Biochemist: The target is a CdiI immunity protein domain-containing protein from Paenibacillus: MSEDNFVTFEHYMAMYSVNNNLPPSLERLVEHFELYRTMESNEIVHELIKQIVLFKNHEFTSELVEILEMYGNGISLEQFRVLIDPLINAISK

The starting binder is a nanobody, numbered sequentially along its chain: QVQLVESGGGLVQAGGSLRLSCAASGRTAILGVMGWFRQAPGKEREFVAAIKWLGGSTYYADSVKGRFTISRDNAKNTVYLQMNSLKPEDTAVYYCAAGMSFSSPLDNPDEVDYWGQGTQVTVSS

A model of the two together, with the target as the first chain:
């Protein structure tokens, strides 16, 4: 995990913040993922999922906080963490 | 919002070299690919070169392969176009271009999400 550990997740969230004025919800993140999937190759989509999975178990907290402060539209870390498992389940099938 | 600013254009003799720069600013995290197009008088904009942010893959128009090299500075959101062995046919306004998709080759003007103002390159014989 080098300098590019979360670049795909950051890209996804940055685009979310351009398309939405509201904080993430499960529904909004899943809808955004489906848009992202139509725009990107399967390899990029799999990399996105891999990066989201890395936030489980409270790992990489500072990286997540930094991205949410920039692109999370006001969502707190605690609020976002509640969404991680259901999001992974919804987008991984 | 993303802004693209080109520099480095000018007048050069055939066989010479120039290096163009393009700096991106603003919400650059949404960008997935950057590159260059050019437009000669009376012609449509044509693809020159592109570089992807992920993996750094490069793409070139056939007319410039072997003569032009695109590169980037990851820390500064800046791309460069090194133009060697310049010909009068390379005379054009060169536009920096960017797209949001990591997967896009950026080889069609319709895929460009952001354009710079352009910089003139003139190659005298």
């Amino acid at each position: 995990m080098s300098e590019d550990n979360f670049v795909t997740f950051e890209h996804y969230m940055a685009m979310y913040s351009v398309n939405n004025n509201l904080p993430p919800s499960l529904e909004r993140l899943v809808e955004h993922f489906e848009l992202y999937r139509t725009m990107e190759s399967n390899e990029i989509v799999h990399e996105l999922i891999k990066q989201i999975v890395l936030f489980k178990n409270h790992e990489f907290t500072s990286e997540l906080v930094e991205i949410l402060e920039m692109y999370g539209n006001g969502i707190s870390l605690e609020q976002f963490r509640v969404l991680i498992d259901p999001l992974i389940n919804a987008i991984s099938k | 919002q993303v802004q693209l600013v080109e520099s480095g254009g000018g007048l050069v003799q055939a066989g010479g070299s120039l290096r163009l720069s393009c700096a991106a600013s603003g919400r650059t995290a949404i960008l997935g690919v950057m590159g260059w197009f050019r437009q000669a008088p009376g012609k449509e904009r044509e693809f020159v070169a592109a570089i992807k942010w992920l993996g750094g893959s490069t793409y070139y128009a056939d007319s410039v392969k072997g003569r032009f090299t695109i590169s980037r500075d990851n820390a500064k959101n800046t791309v460069y176009l090194q133009m060697n062995s310049l010909k009068p046919e390379d005379t054009a306004v060169y536009y920096c271009a960017a797209g949001m998709s990591f997967s896009s080759p950026l080889d069609n003007p319709d895929e460009v999400d952001y354009w710079g103002q352009g910089t003139q390159v003139t190659v005298s014989s």

Structural biologist: Every structure and outcome here is a model's prediction, not an experimental result.

Biochemist: Can you tell me whether L31F+L54F+F102P improves this binder's affinity?

Structural biologist: No, predicted affinity drops sharply. Binder Phe102, in CDR3, originally rests against target Thr8, His11 and Ile44 and makes a backbone hydrogen bond to Glu40, while binder Leu31 and Leu54 only graze the surface. The mutant cannot be placed reliably. Proline lacks an amide hydrogen and might break that bond, but its effect isn't isolated.

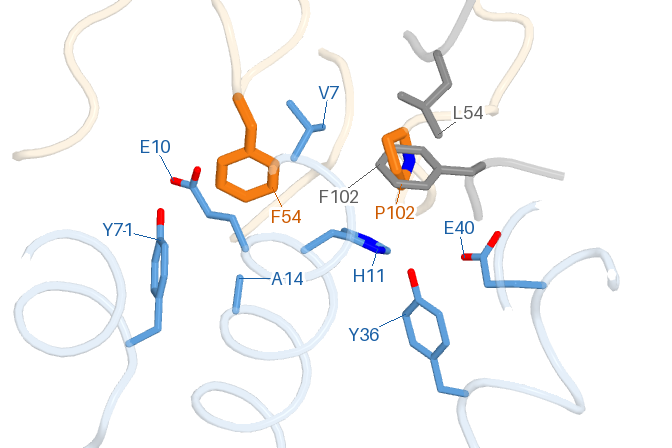
F102P and L54F near target Val7, His11 and Glu40, with old side chains gray, new ones orange and target residues blue. These views use one predicted model apiece and draw its polar contacts as dashes; the text goes by what most predictions agree on, which may be fewer bonds.

Biochemist: What verdict would you give R27Y+L31K+L54Y+S103T?

Structural biologist: Unfavourable; computed binding goes far down. In the parent sequence, binder Arg27 hydrogen-bonds to target Ser17, and binder Ser103 to target Glu40 and the Ser41 backbone. Disturbing these polar links may be costly, though there is no dependable mutant complex to inspect.

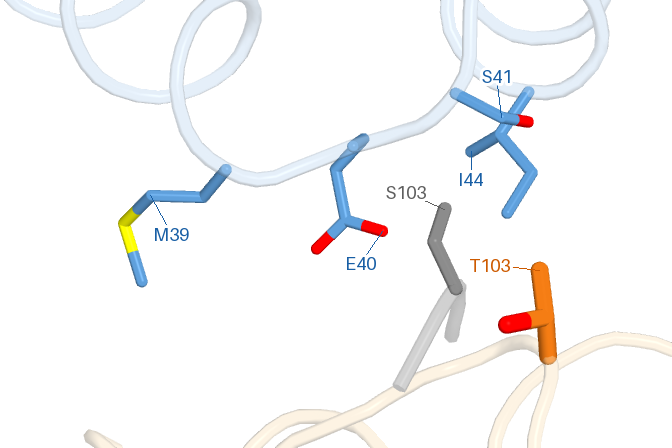
S103T beside target Met39, Glu40, Ser41 and Ile44.

Biochemist: For R27A+S101Y+F102H, which way does binding move?

Structural biologist: Downward: modelled binding deteriorates greatly. Binder Ala27 loses the bond to target Ser17. Binder Tyr101 lies against target Met15, Met39 and Glu40, but gives up serine's hydrogen bonds to the last two. Binder His102 keeps phenylalanine's contacts except target Thr8. Any of these losses could contribute.

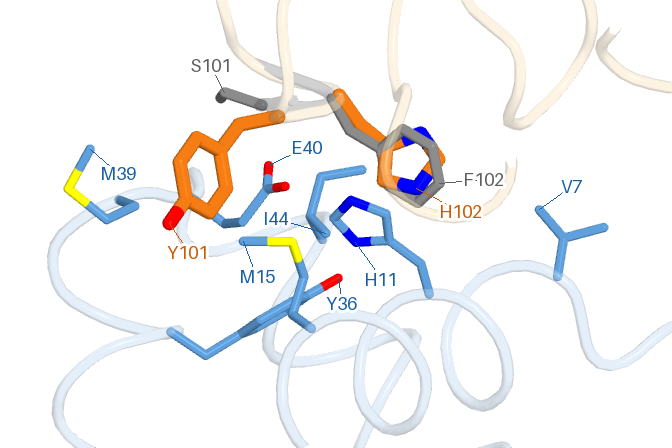
F102H and S101Y with target His11, Met15, Met39, Glu40 and Ile44.

Biochemist: Would you classify R27T+L54R+S101V+S103R as affinity-enhancing, affinity-reducing or neutral?

Structural biologist: Strongly affinity-reducing in the prediction, with no convincing bound arrangement. Binder Ser101 and Ser103 both hydrogen-bond to target Glu40 in the parent sequence. Valine has no hydroxyl and arginine is much longer, so I suspect that network suffers, although the other two mutations may matter too.

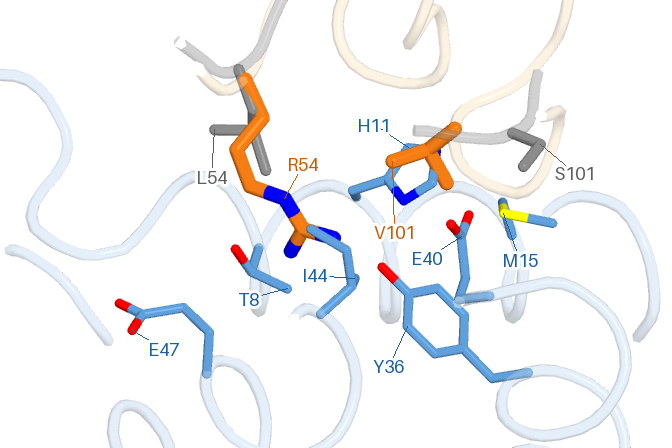
L54R and S101V, laid onto the parent sequence's pose, near target Thr8, Met15, Glu40 and Glu47.

Biochemist: Is L31F+L54V+F102V+S103D harmful or helpful?

Structural biologist: Very harmful, the prediction suggests, and the mutant's position is uncertain. Binder Val102 may be too short to span target Thr8, His11 and Ile44 as phenylalanine does, and binder Asp103 would bring a negative charge beside target Glu40.

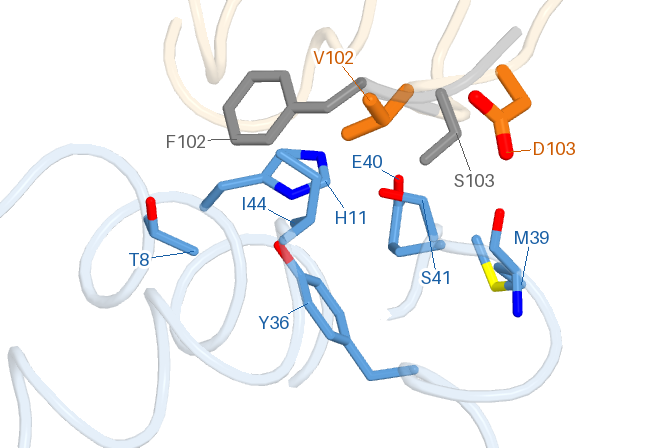
F102V and S103D among target Thr8, His11, Glu40, Ser41 and Ile44.

Biochemist: How does I30N+L31I+L54W+F102L alter the interaction?

Structural biologist: The predicted interaction is greatly diminished. Binder Ile30, in CDR1, normally covers target Ala14 and Met15, a nonpolar patch that polar asparagine may suit poorly. With four mutations and no trustworthy pose, I can't blame any one.

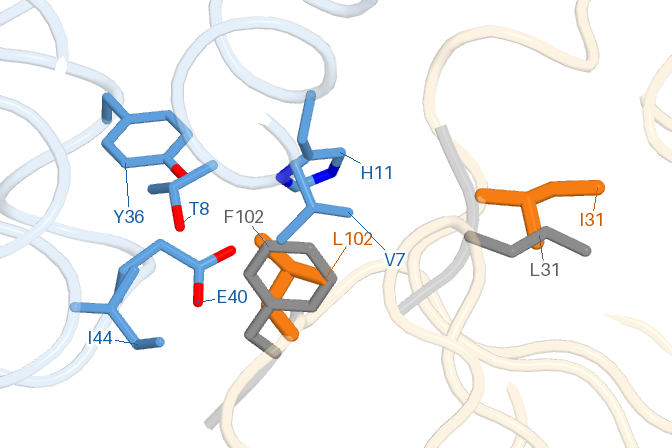
F102L and L31I near target Val7, Thr8, His11 and Ile44.

Biochemist: Does D113N improve affinity?

Structural biologist: Yes, predicted affinity improves, and this mutant becomes the parent sequence. Neither aspartate nor asparagine at this CDR3 position makes lasting contact with the target. Elsewhere, binder Leu54 now settles against target Val7. Removing a negative charge might help against an acidic target, but the contacts don't establish the cause.

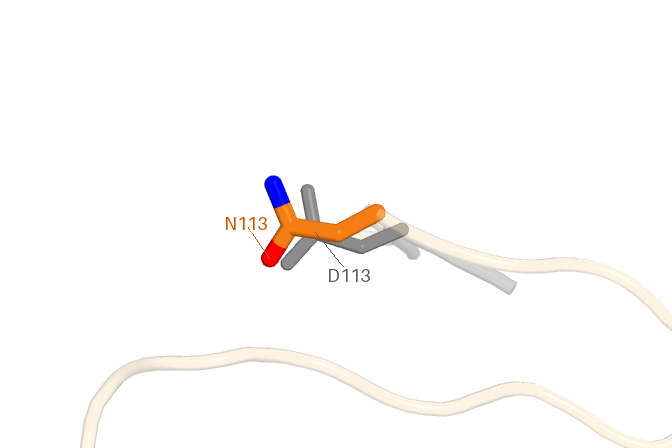
D113N, with no target residue close enough to be drawn.

Biochemist: What is your verdict on I30V+V33T+W53R+N108S?

Structural biologist: Favourable; computed binding goes up, and all four mutations are carried forward. Binder Val30 keeps the backbone hydrogen bond to target His11 and the contacts with Ala14 and Met15, but no longer reaches Val18. Binder Arg53, in CDR2, brushes target Val7, where tryptophan made no regular contact. Binder positions 33 and 108 stay off the interface. These small shifts don't explain the gain.

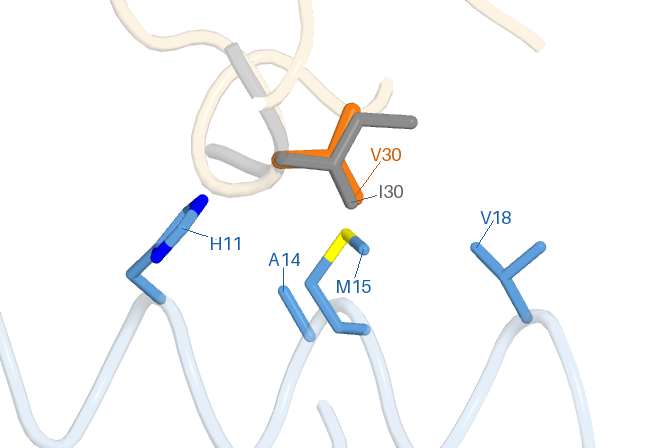
I30V beside target His11, Ala14, Met15 and Val18.

Biochemist: In which direction does A29K+R53T+F102H take binding?

Structural biologist: Steeply downward, by prediction. Binder Lys29 touches target Glu10 and Tyr71 as alanine does, but binder Arg27 loses its own contact with that tyrosine. Binder Thr53 falls short of target Val7, and binder His102 again misses target Thr8. Histidine may be too polar here, though it never appears alone.

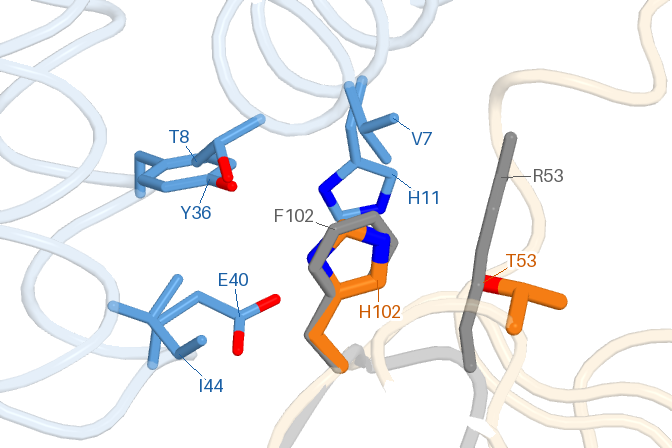
F102H and R53T with target Val7, Thr8, His11 and Ile44.

Biochemist: How would you classify V30D?

Structural biologist: Severely affinity-reducing, as modelled. Binder Asp30 still touches target Met15 but loses Ala14 and the backbone bond to His11. Binder Leu54 also leaves target Val7, and a new bond from binder Arg27 to the target's Ala14 backbone doesn't compensate. This single mutation suggests that the nonpolar patch tolerates a carboxylate poorly, probably because burying a charge costs it its surrounding water.

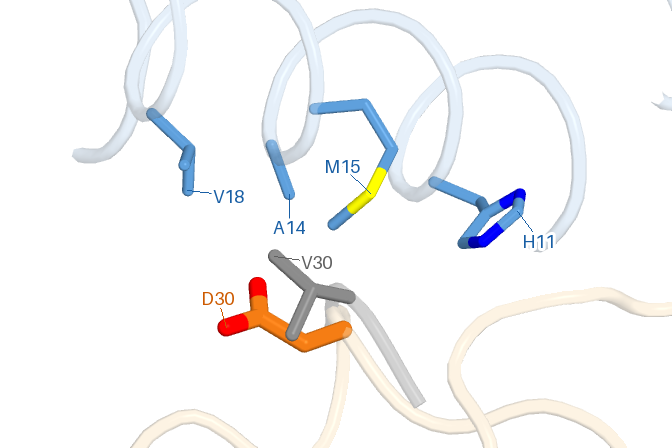
V30D beside target His11, Ala14, Met15 and Val18.

Biochemist: Is R27F+L31I+L54A helpful or harmful?

Structural biologist: Apparently harmful, though the predicted drop is smaller than the last. Binder Phe27 trades the hydrogen bond to target Ser17 for nonpolar contact with Ala14 and Val18, keeping Tyr71. Binder Ile31 skims target His11 just as leucine does, and binder Ala54 loses target Val7. A salt bridge appears between binder Arg53 and target Glu10, but seemingly cannot offset the losses.

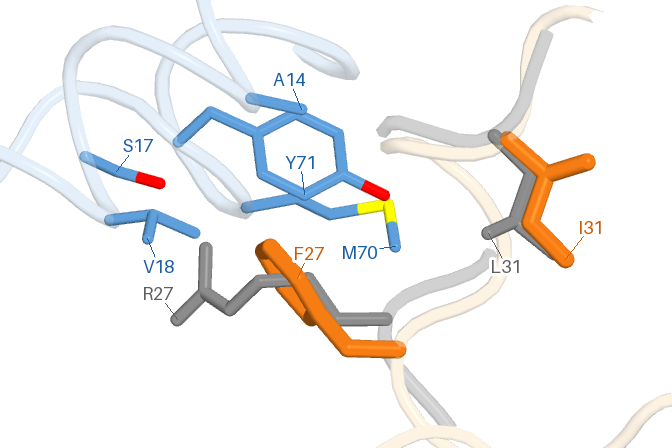
R27F and L31I near target Ala14, Ser17, Val18 and Tyr71.

Biochemist: What does R53S+L54A+S101N+F102L do to the interaction?

Structural biologist: The computed interaction is much diminished. Binder Asn101 loses serine's hydrogen bond to target Glu40, and binder Ala54 only grazes Val7 and Thr8 on the target. Binder Ser53 stays marginal, while Leu102 retains all of phenylalanine's contacts. That points tentatively to binder positions 101 and 54.

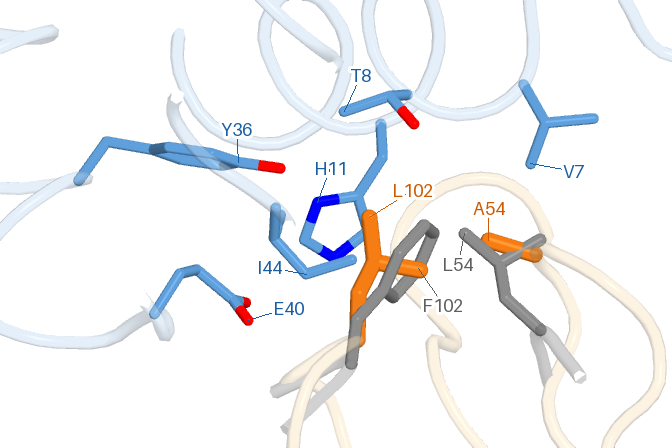
F102L and L54A with target Val7, Thr8, His11 and Ile44.

Biochemist: Could you tell me whether R53S+L54F+S101N+F102A improves affinity?

Structural biologist: No, expected affinity falls a long way, and no reliable complex emerges. Binder Ser101 again loses the hydroxyl that suits target Glu40, and binder Ala102 would probably leave target Thr8, His11 and Ile44 largely uncovered.

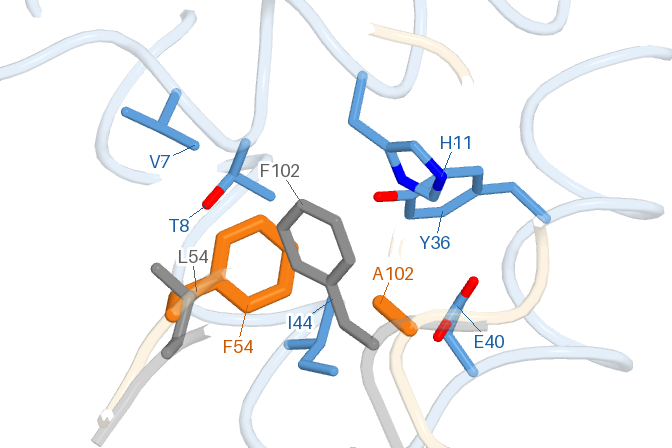
F102A and L54F near target Val7, Thr8, His11 and Ile44.

Biochemist: What verdict does A29P+M100I+F102Y+S103D get?

Structural biologist: Unfavourable; predicted binding plunges, and the pose is unresolved. All four sites touch the target in the parent sequence. Binder Met100, for instance, bonds through its backbone to target His11 and leans on Met15, while binder Ser103 bonds to target Glu40 and Ser41. Aspartate could repel that glutamate, but the mutations can't be separated.

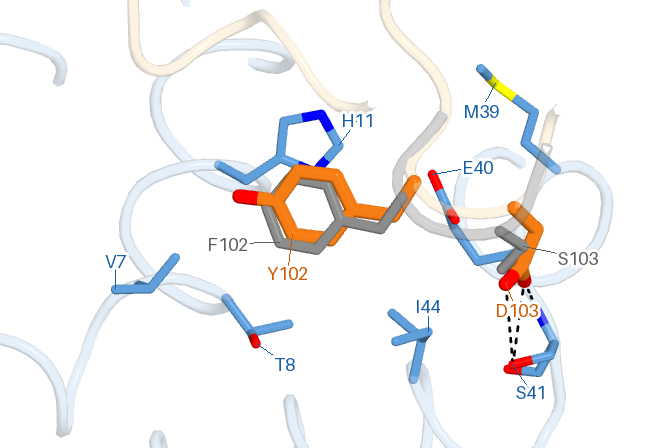
F102Y and S103D among target Thr8, His11, Glu40 and Ser41.

Biochemist: Which way does binding go with A29V+V30I+L54F?

Structural biologist: Downward: modelled binding deteriorates badly. Binder Val29 and Phe54 keep their predecessors' partners, but binder Ile30 holds only target Met15, losing His11 and Ala14, and binder Arg27 loses target Tyr71. Isoleucine fits in the starting design, so perhaps the larger neighbour at 29 displaces CDR1.

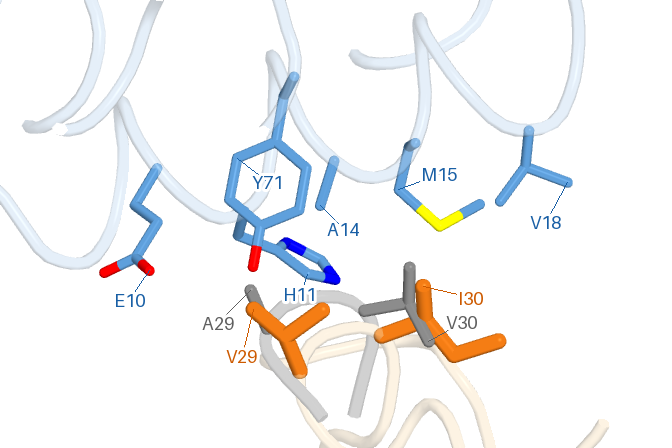
A29V and V30I beside target Glu10, His11, Ala14, Met15 and Tyr71.

Biochemist: Is V30I+L54Y+F102L affinity-enhancing, affinity-reducing or neutral?

Structural biologist: Affinity-enhancing in the prediction, so all three mutations are kept. Binder Tyr54 retains target Val7 and also reaches Glu47, touching it and forming a hydrogen bond that leucine's side chain cannot offer. Binder Arg53 gains a salt bridge to target Glu10, while binder Ile30 and Leu102 preserve the existing contacts. The new CDR2 interactions plausibly explain the gain, though no mutation is isolated.

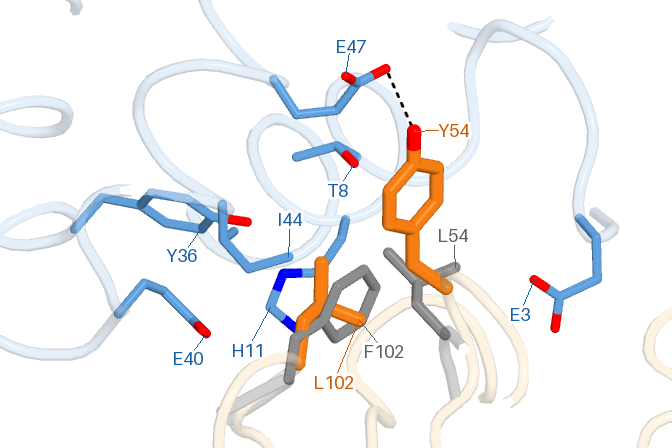
F102L and L54Y with target Thr8, His11, Glu40, Ile44 and Glu47.

Biochemist: Which design is best overall?

Structural biologist: That last mutant, which is predicted to bind far better than the start. It carries V33T+W53R+L54Y+F102L+N108S+D113N, with binder Ile30 restored: QVQLVESGGGLVQAGGSLRLSCAASGRTAILGTMGWFRQAPGKEREFVAAIKRYGGSTYYADSVKGRFTISRDNAKNTVYLQMNSLKPEDTAVYYCAAGMSLSSPLDSPDEVNYWGQGTQVTVSS

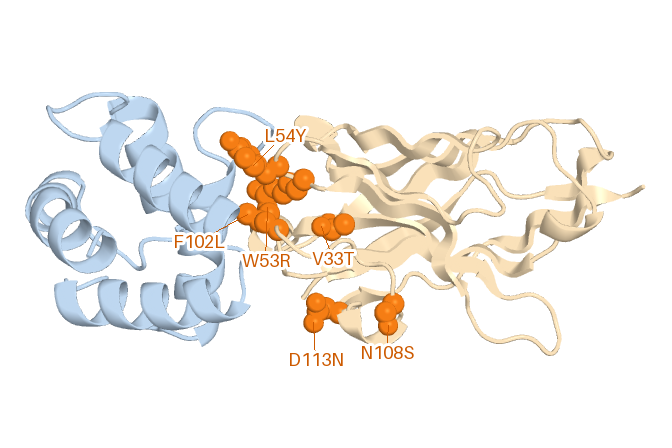
The whole final complex, with the target pale blue, the binder pale orange and side chains that differ from the start as orange spheres.

Biochemist: So what does this target want from a binder?

Structural biologist: In the binder's CDR3, the predictions favor small hydroxyl side chains at 101 and 103 around target Glu40 and Ser41. Between them, they favor phenylalanine or leucine at 102 against target Thr8, His11 and Ile44. Binder Met100 adds a backbone bond to target His11 and contact with Met15.

In CDR1, they favor isoleucine or valine at 30 over target Ala14 and Met15, a small alanine at 29, and arginine at 27 to bond with target Ser17. In CDR2, the best design pairs binder Arg53 with target Glu10, and binder Tyr54 with target Val7 and Glu47. Away from the interface, D113N improves predicted binding by itself.

The clearest thing to avoid is aspartate at binder position 30. Replacing either binder serine, at 101 or 103, or putting proline or a small or polar residue at 102, also fares poorly, though only combinations support that. Such evidence needs care: L54Y and F102L each appear in much poorer mutants as well as in the best design.